# Substitutions in a nanobody against a plasmid maintenance antidote protein

The target is the plasmid maintenance system antidote protein from Syntrophus aciditrophicus.

Target sequence: MNQEVDMKDQSLTLTSPGKILYEKYMLPNGLSVSDLARNIDVSPEKINGIIDDRRAISADIALRLGEFFDVSPRMWLELQLDYSITKCSLNSPELSPASMEAVA

Starting nanobody, numbered sequentially: QVQLVESGGGLVQPRGSLRLSCAASGFTLSDYAVSWYRQAPGKEREMVSTIMRKGGRTNYSDSVKGRFTISRDNAKNTVYLHMNSLKPEDTAVYYCNALRGFNSPWGQGTQVTVSS

Co-folded model of the target and the binder:
Amino acid sequence: MNQEVDMKDQSLTLTSPGKILYEKYMLPNGLSVSDLARNIDVSPEKINGIIDDRRAISADIALRLGEFFDVSPRMWLELQLDYSITKCSLNSPELSPASMEAVA
Amino acid sequence: QVQLVESGGGLVQPRGSLRLSCAASGFTLSDYAVSWYRQAPGKEREMVSTIMRKGGRTNYSDSVKGRFTISRDNAKNTVYLHMNSLKPEDTAVYYCNALRGFNSPWGQGTQVTVSS
Repeated sequence: MNQEVDMKDQSLTLTSPGKILYEKYMLPNGLSVSDLARNIDVSPEKINGIIDDRRAISADIALRLGEFFDVSPRMWLELQLDYSITKCSLNSPELSPASMEAVA
Repeated sequence: QVQLVESGGGLVQPRGSLRLSCAASGFTLSDYAVSWYRQAPGKEREMVSTIMRKGGRTNYSDSVKGRFTISRDNAKNTVYLHMNSLKPEDTAVYYCNALRGFNSPWGQGTQVTVSS
């Protein structure tokens, strides 16, 4: 069964919530990391961690981002959830949703 | 038609004051956070102040904190930047932007010149 995804191809199709934050929200609005951090009252290190995929978007950050960008905090949490599950499934195939459905 | 128009710039002496206006048409400005930016010749655009939607919380860069005040008048669909104690380094084109996601248009800006 040759259904596994090549890790190189996976990296090209998998987009972190931090990349979405940076490319779709910060750059078009002319926001630096320090600008965003100041406006949502969090440390720049937290923003850098999210952008660099070293830190997940927490509920607290999602609420702050939702207020600043006028988007639902749920949007950020759903992006993070989907990303985290997908990334984990690709790194641990025995835990993938397809493997879990087969057990049922 | 969505539009933001900056006005109120001019030539001013050091320690002087100006009030900039950011007037919106085609949408309700109070639904969004609004930021003022400035761009000096040869430099990148920098954010100087933000007023949050509805609740009106405000933020300032360190370079303008204590001297500039951002405010909004929802009845006029307008945001203001009150600039006091102006310095030559405040010389720039000032822009406002409503944080409407990734498709926010930029206006032409308004020139502020503080003589040295």

All structures here are computed models, and all binding outcomes are predictions drawn from them, not measurements.

## Trial 1: G101N

The binder's G101, in CDR3, hydrogen-bonds through its backbone to target N29. With G101N, the binder ends up binding better in the prediction. N101 only grazes N29, so the contacts do not explain the gain. The substitution is carried forward.

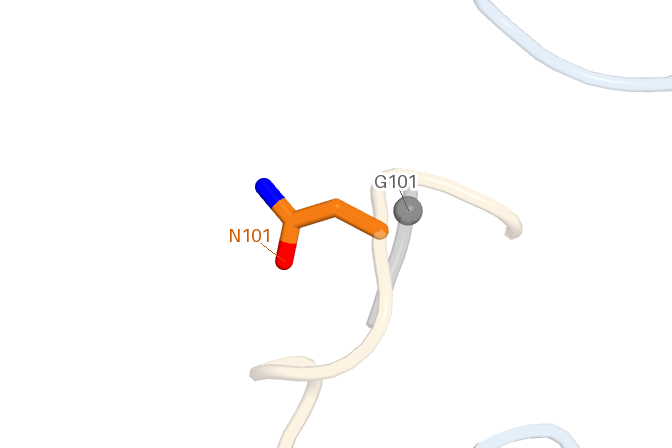
G101N, with the old side chain gray and the new one orange; target residues, blue in close-ups, are too distant to appear here. Throughout, dashed lines are the polar contacts of just the one model drawn; only those that persist from model to model count as bonds in the text.

## Trial 2: S104H

S104, also in CDR3, brushes target N29. The predicted verdict on S104H is a neutral change. Histidine finds no steady partner, suggesting that this position contributes little for now. Serine stays.

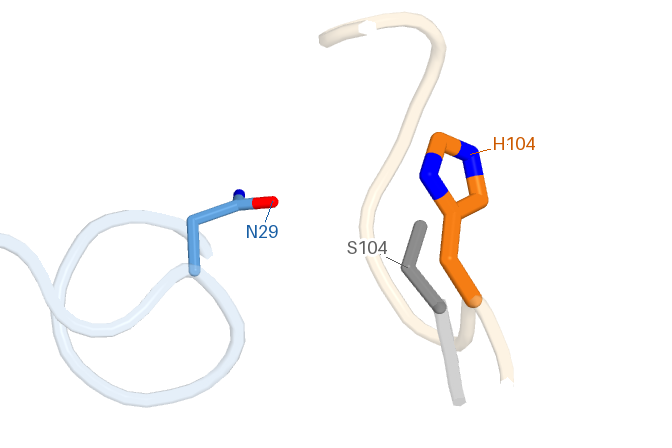
S104H beside target N29.

## Trial 3: R53Y and N97S

R53 in CDR2 lightly touches target G66, E67 and D70, while N97 in CDR3 hydrogen-bonds to target N29. If you make both substitutions, predicted binding goes down sharply. The variant has no reliable docked position. Losing either the positive charge or the amide could be responsible, and neither substitution is kept.

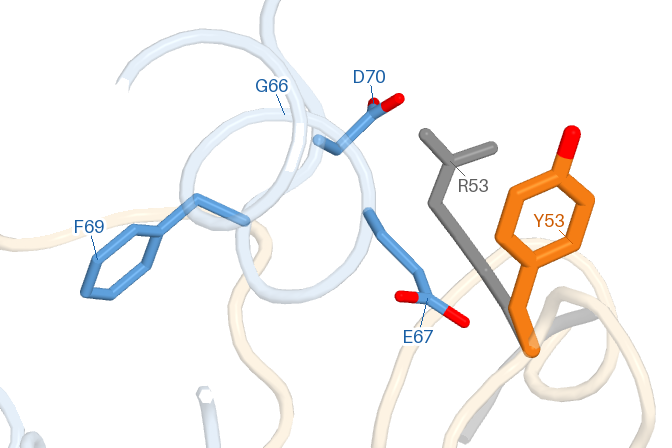
R53Y overlaid on the earlier pose, near target G66, E67, F69 and D70.

## Trial 4: R53Y

Now only R53, beside the target's acidic E67 and D70, changes. Adding R53Y should make binding much weaker. The model again cannot place the binder confidently, so this substitution suffices without N97S. Arginine formed salt bridges with both acids in the starting model, and its charge probably still matters. It is retained.

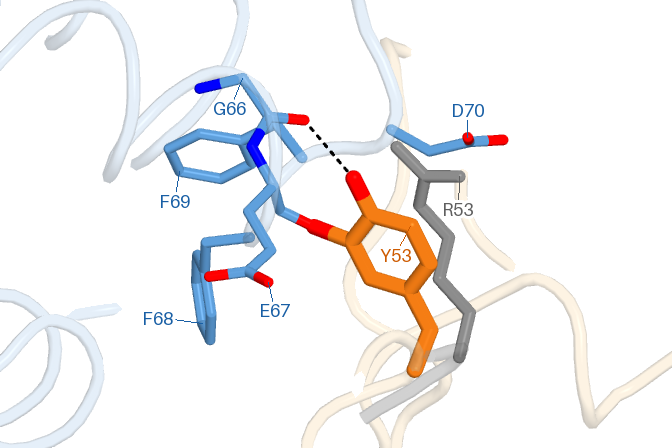
R53Y near target E67, F68 and D70.

## Trial 5: A33L, M52G and F102N

A33 in CDR1 grazes target F68, M52 in CDR2 rests against target E67 and F68, and F102 in CDR3 lies against target K24. For this variant, predicted binding deteriorates greatly. No dependable pose emerges. Removing two large nonpolar side chains may cost packing, or leucine may crowd F68. All three substitutions are dropped.

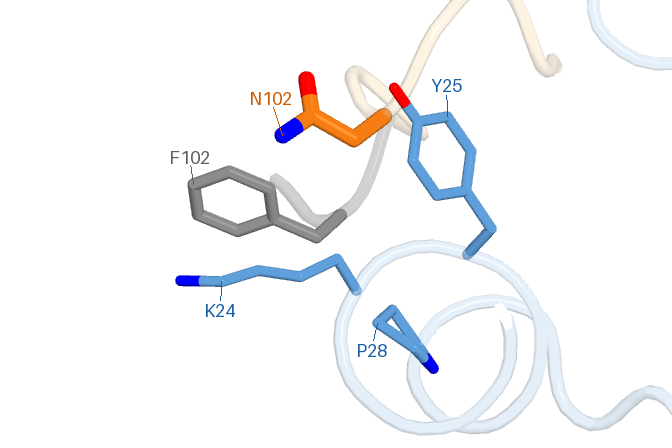
F102N near target K24, Y25 and P28.

## Trial 6: T50S and R57S

In CDR2, T50 hydrogen-bonds to target N39, and R57 forms a salt bridge with target E67. Built from the best design so far, the double-serine variant is predicted to be much the weaker binder. Its placement is uncertain. Serine preserves threonine's hydroxyl but not arginine's charge, making R57S the likelier, though unproven, cause. Neither is kept.

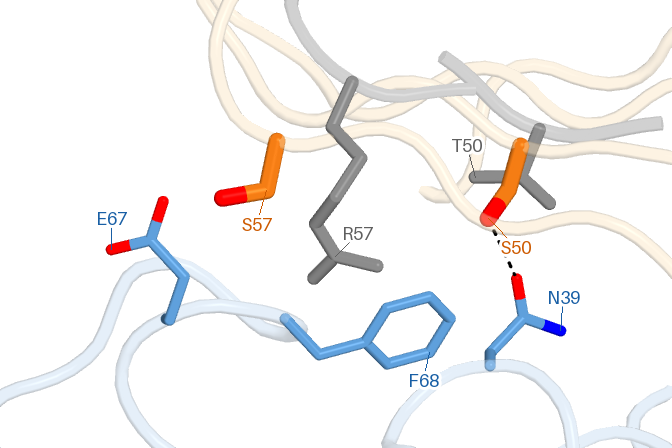
T50S and R57S with target N39, E67 and F68.

## Trial 7: R53Q and N59M

R53 skims the target's acidic patch, while N59 in CDR2 hydrogen-bonds to target R38 and packs against R38 and N39. With R53Q and N59M, the binder ends up far worse in predicted binding. The model settles on no clear arrangement. Glutamine lacks the charge and methionine the amide, so either could be at fault. Both are discarded.

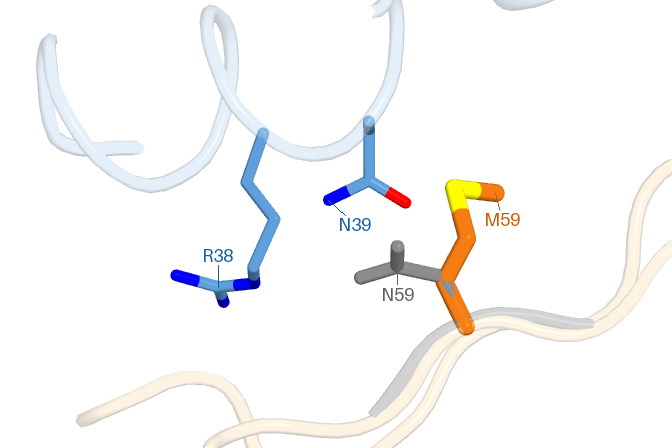
N59M overlaid on the earlier pose, beside target R38 and N39.

## Trial 8: M52Q and F102V

The binder's M52 packs against target E67 and F68, and its F102 against target K24. The prediction for M52Q with F102V is a setback. Q52 hydrogen-bonds to target N39 and still meets F68, and V102 contacts target K24 and Y25, but binder N59 loses its packing on N39. New hydrogen bonds may not repay the cost of burying a polar group, although valine could also be responsible. The pair is dropped.

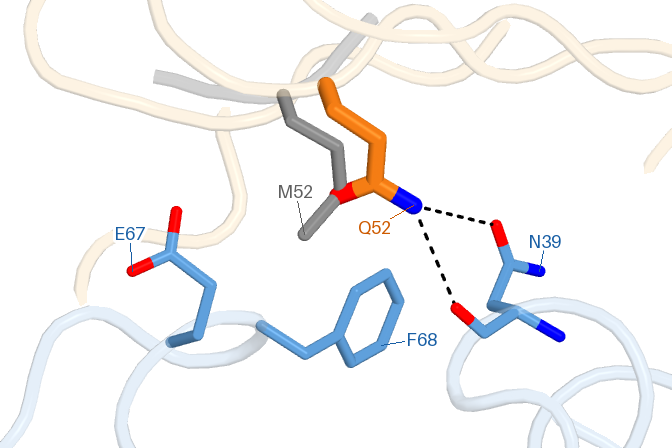
M52Q among target N39, E67 and F68.

## Trial 9: Y32N

Y32 in CDR1 leans against target D70. If you make Y32N, modeled binding goes down. Asparagine hardly reaches D70, and the tyrosine ring may also have supported the neighboring binder loops. Tyrosine stays.

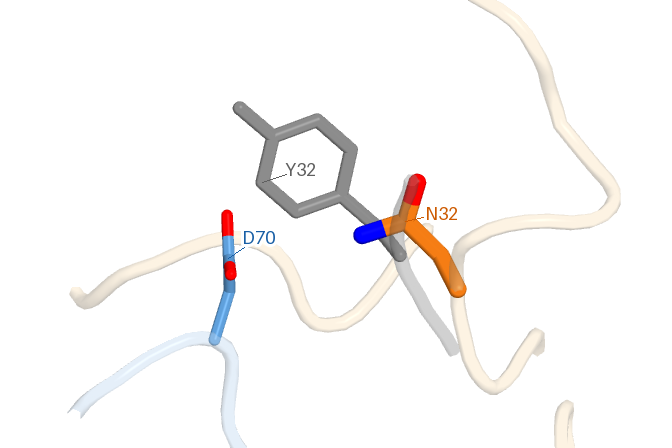
Y32N beside target D70.

## Trial 10: M52F and N59Q

M52 contacts target E67 and F68, and N59 holds its hydrogen bond to target R38. Adding M52F and N59Q should leave binding about the same. F52 keeps methionine's partners and adds target N39, while Q59 packs against R38 and N39 without the hydrogen bond. Both swaps may be tolerated because they preserve chemical character, or their effects may cancel. Neither is adopted.

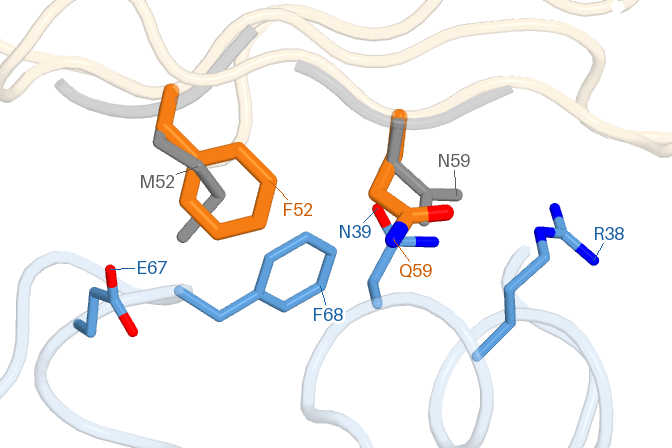
M52F and N59Q with target R38, N39, E67 and F68.

## Trial 11: N59G

This time N59, the binder's partner for target R38 and N39, changes alone. For the N59G variant, predicted binding deteriorates severely. No convincing pose remains. Glycine removes the side chain and may loosen the strand. Since the Q59 variant managed without the hydrogen bond, filling this space with a polar side chain may matter more. Asparagine stays.

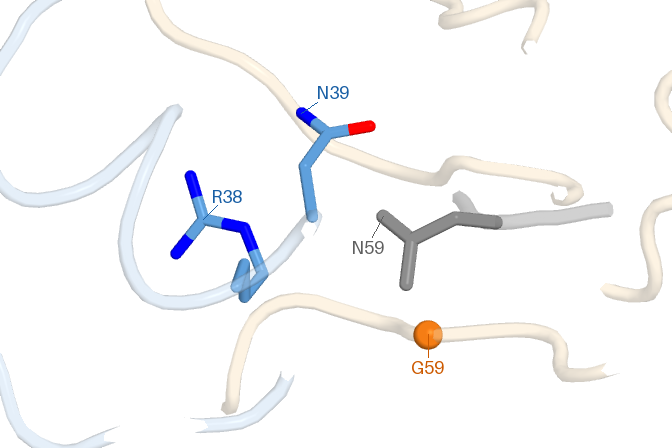
N59G beside target R38 and N39.

## Trial 12: D31T, N101F and S104H

D31 in CDR1 just reaches target D70, while the binder's N101 and S104 graze target N29. Against the best design so far, this variant is predicted to be neither stronger nor weaker. T31 still brushes D70, F101 and H104 have no lasting contacts, and binder Y32 stops packing on D70. These positions seem permissive at this stage. None of the substitutions is kept.

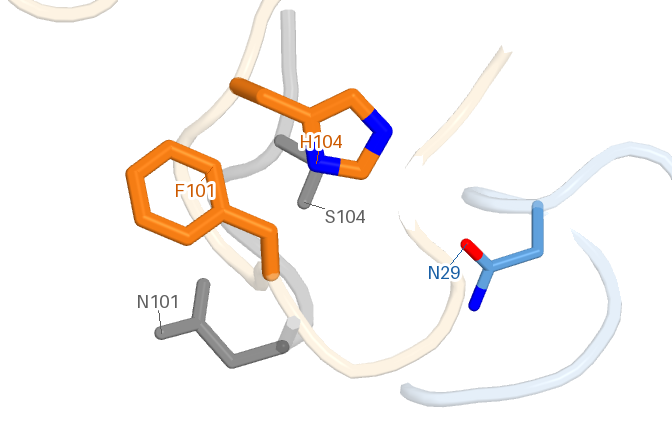
N101F and S104H near target N29, with the earlier binder overlaid on the new pose.

## Trial 13: R53I

The binder's R53 lies at the edge of target G66, E67 and D70. With R53I, the binder ends up binding far worse in the model. Its docking is unresolved. Every replacement tried here removes the positive charge and fares badly, which suggests that attraction to the acidic patch counts even when direct contact is light. Arginine remains.

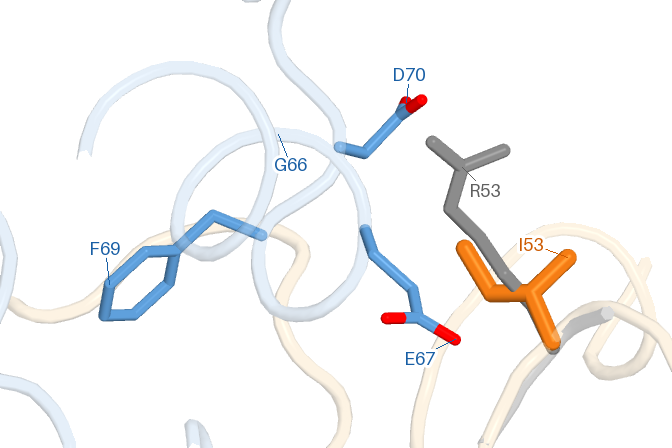
R53I overlaid on the earlier pose, near target G66, E67, F69 and D70.

## Trial 14: L99M

L99 in CDR3 packs against target N29 and F68. The predicted result for L99M is an improvement. M99 keeps both partners and also reaches target L31, although binder N59 loses its packing on target N39. The longer, unbranched side chain probably fits better between the nonpolar L31 and F68. L99M joins G101N in the best design so far.

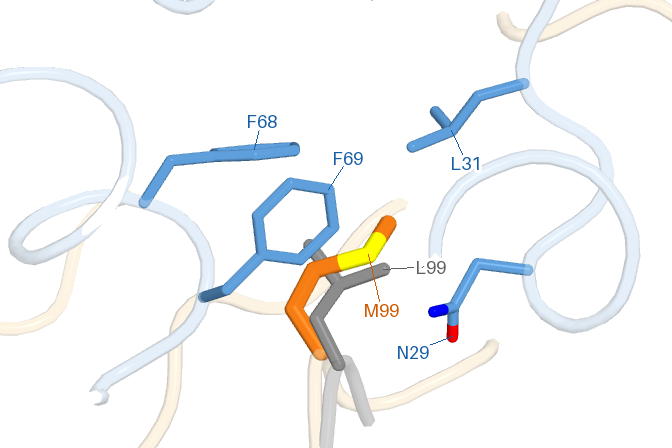
L99M among target N29, L31, F68 and F69.

## Trial 15: K54N and R100Y

K54 in CDR2 has no steady target contact, and R100 in CDR3 grazes target N29. If you make K54N and R100Y, predicted binding drops steeply. N54 also lacks a partner, and Y100 only brushes target N29 and F69. The contacts do not account for so large a loss, and the pair is dropped.

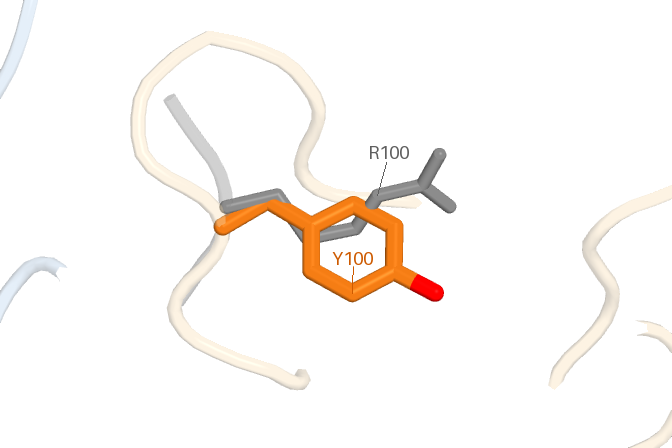
R100Y, with no target residue close enough to draw.

## Trial 16: K54V

The binder's K54, with no regular partner on the target, now changes alone. Adding K54V should make binding weaker. Valine makes no steady contact either, so any effect is presumably indirect. An exposed loop may accommodate a nonpolar, branched residue poorly. The substitution is not kept.

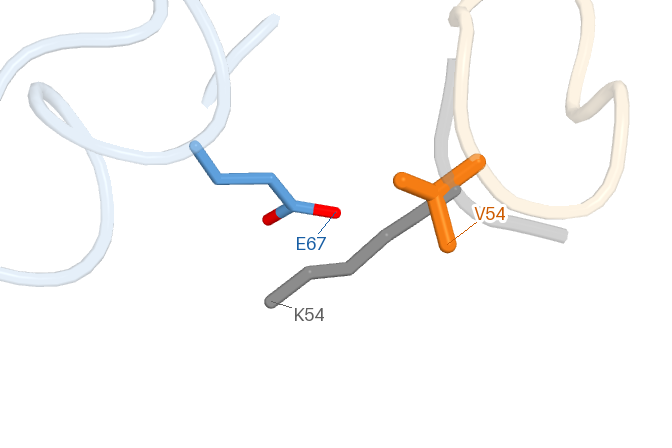
K54V near target E67.

## Trial 17: D31E, N103E and S104H

The binder's D31 grazes target D70, while N103 and S104 in CDR3 now have no steady contacts. For this variant, predicted binding improves. E31 has no lasting partner, E103 brushes target N29, and H104 packs against target P28.

Elsewhere, R53 gains a hydrogen bond to the target's F68 backbone, N59 regains target N39, and R100 packs against target D70. Meanwhile A33 loses its packing on target F68, M47 its packing on target L31, and T50 its hydrogen bond to N39. Histidine's ring may suit the proline, but S104H alone was neutral earlier, so no single substitution earns the credit. All three are carried forward.

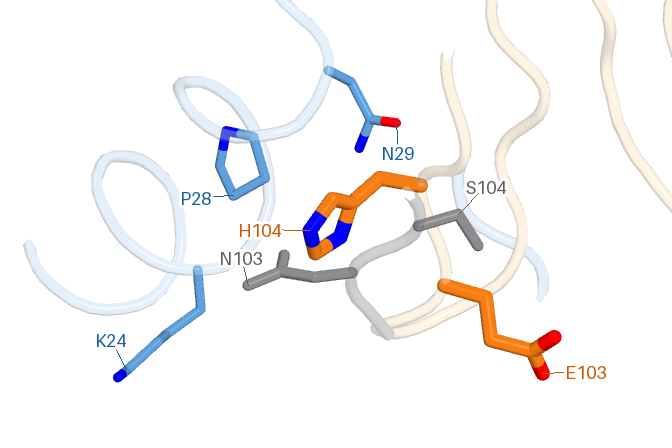
S104H and N103E near target K24, P28 and N29.

## Trial 18: R57Q, N97F and F102V

The binder's R57 forms a salt bridge with target E67, N97 hydrogen-bonds to target N29, and F102 now rests against target Y25. Compared with the best design so far, this variant is predicted to be by far the weaker binder. The pose shifts: Q57 only grazes target R64, F97 only grazes N29, and V102 loses steady contact. Binder Y37 also loses its hold on target N29 and G30, and R53 its bond to the F68 backbone. Removing polar anchors together plausibly unseats the binder. All three substitutions are discarded.

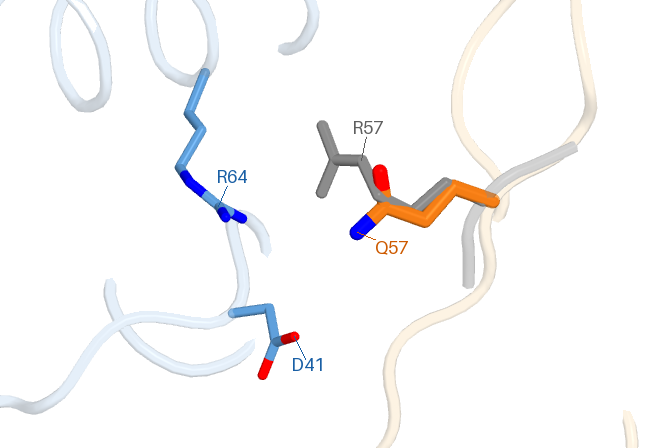
R57Q near target D41 and R64, with the earlier binder overlaid on the new pose.

## Trial 19: K54D and F102T

The binder's K54 still lacks a steady partner, and F102 packs against target Y25. With K54D and F102T, the binder ends up with better predicted binding. D54 makes no steady contact, and T102 keeps the packing on Y25. The contacts do not explain the gain or show which substitution supplies it. Both are kept.

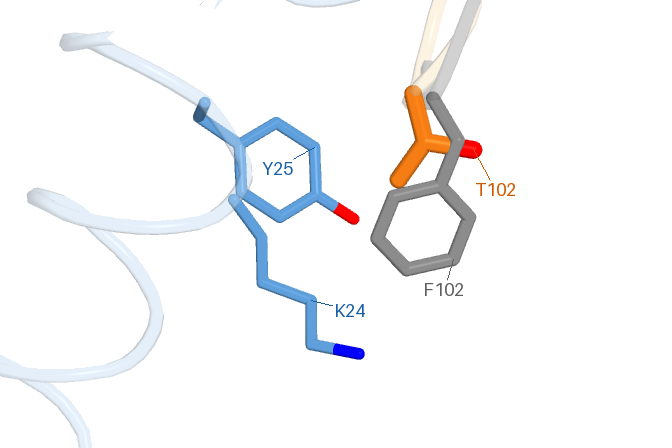
F102T beside target K24 and Y25.

## The resulting design

The overall best carries D31E, K54D, L99M, G101N, F102T, N103E and S104H. It is predicted to bind far better than the starting nanobody, with a confidently modeled interface.

Final sequence: QVQLVESGGGLVQPRGSLRLSCAASGFTLSEYAVSWYRQAPGKEREMVSTIMRDGGRTNYSDSVKGRFTISRDNAKNTVYLHMNSLKPEDTAVYYCNAMRNTEHPWGQGTQVTVSS

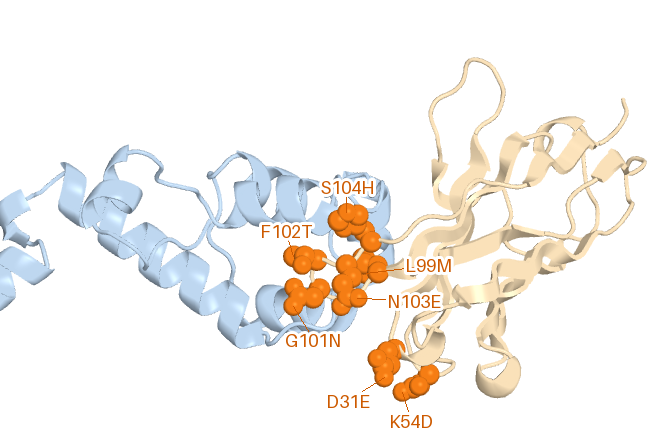
The final complex, with the target pale blue, the binder pale orange and the substituted side chains as orange spheres.

## What this target wants from a binder

The predictions favor positive charge facing the target's E67 and D70. In the final model, binder R57 pairs with E67, while R53 pairs with D70 and hydrogen-bonds to the backbone of E67 and F68. Binder R100 also packs against D70.

They favor hydrogen-bonding partners around the target's P28–G30 loop, supplied by binder N97 and the framework residues Y37 and W106. Target F68 appears to suit sizable nonpolar side chains, here M52 and M99, and target R38 and N39 suit an amide at binder position 59.

In the finished CDR3, N101 hydrogen-bonds to target Y25 and the F69 backbone, T102 packs against Y25, and H104 rests on P28. Small polar side chains can therefore serve at 101 and 102.

The clearest things to avoid are removing the arginine at 53, cutting 59 down to glycine, shrinking Y32 to asparagine and placing valine at 54. Replacing R57, N97 or R100 also looks risky, though each was changed only alongside other positions.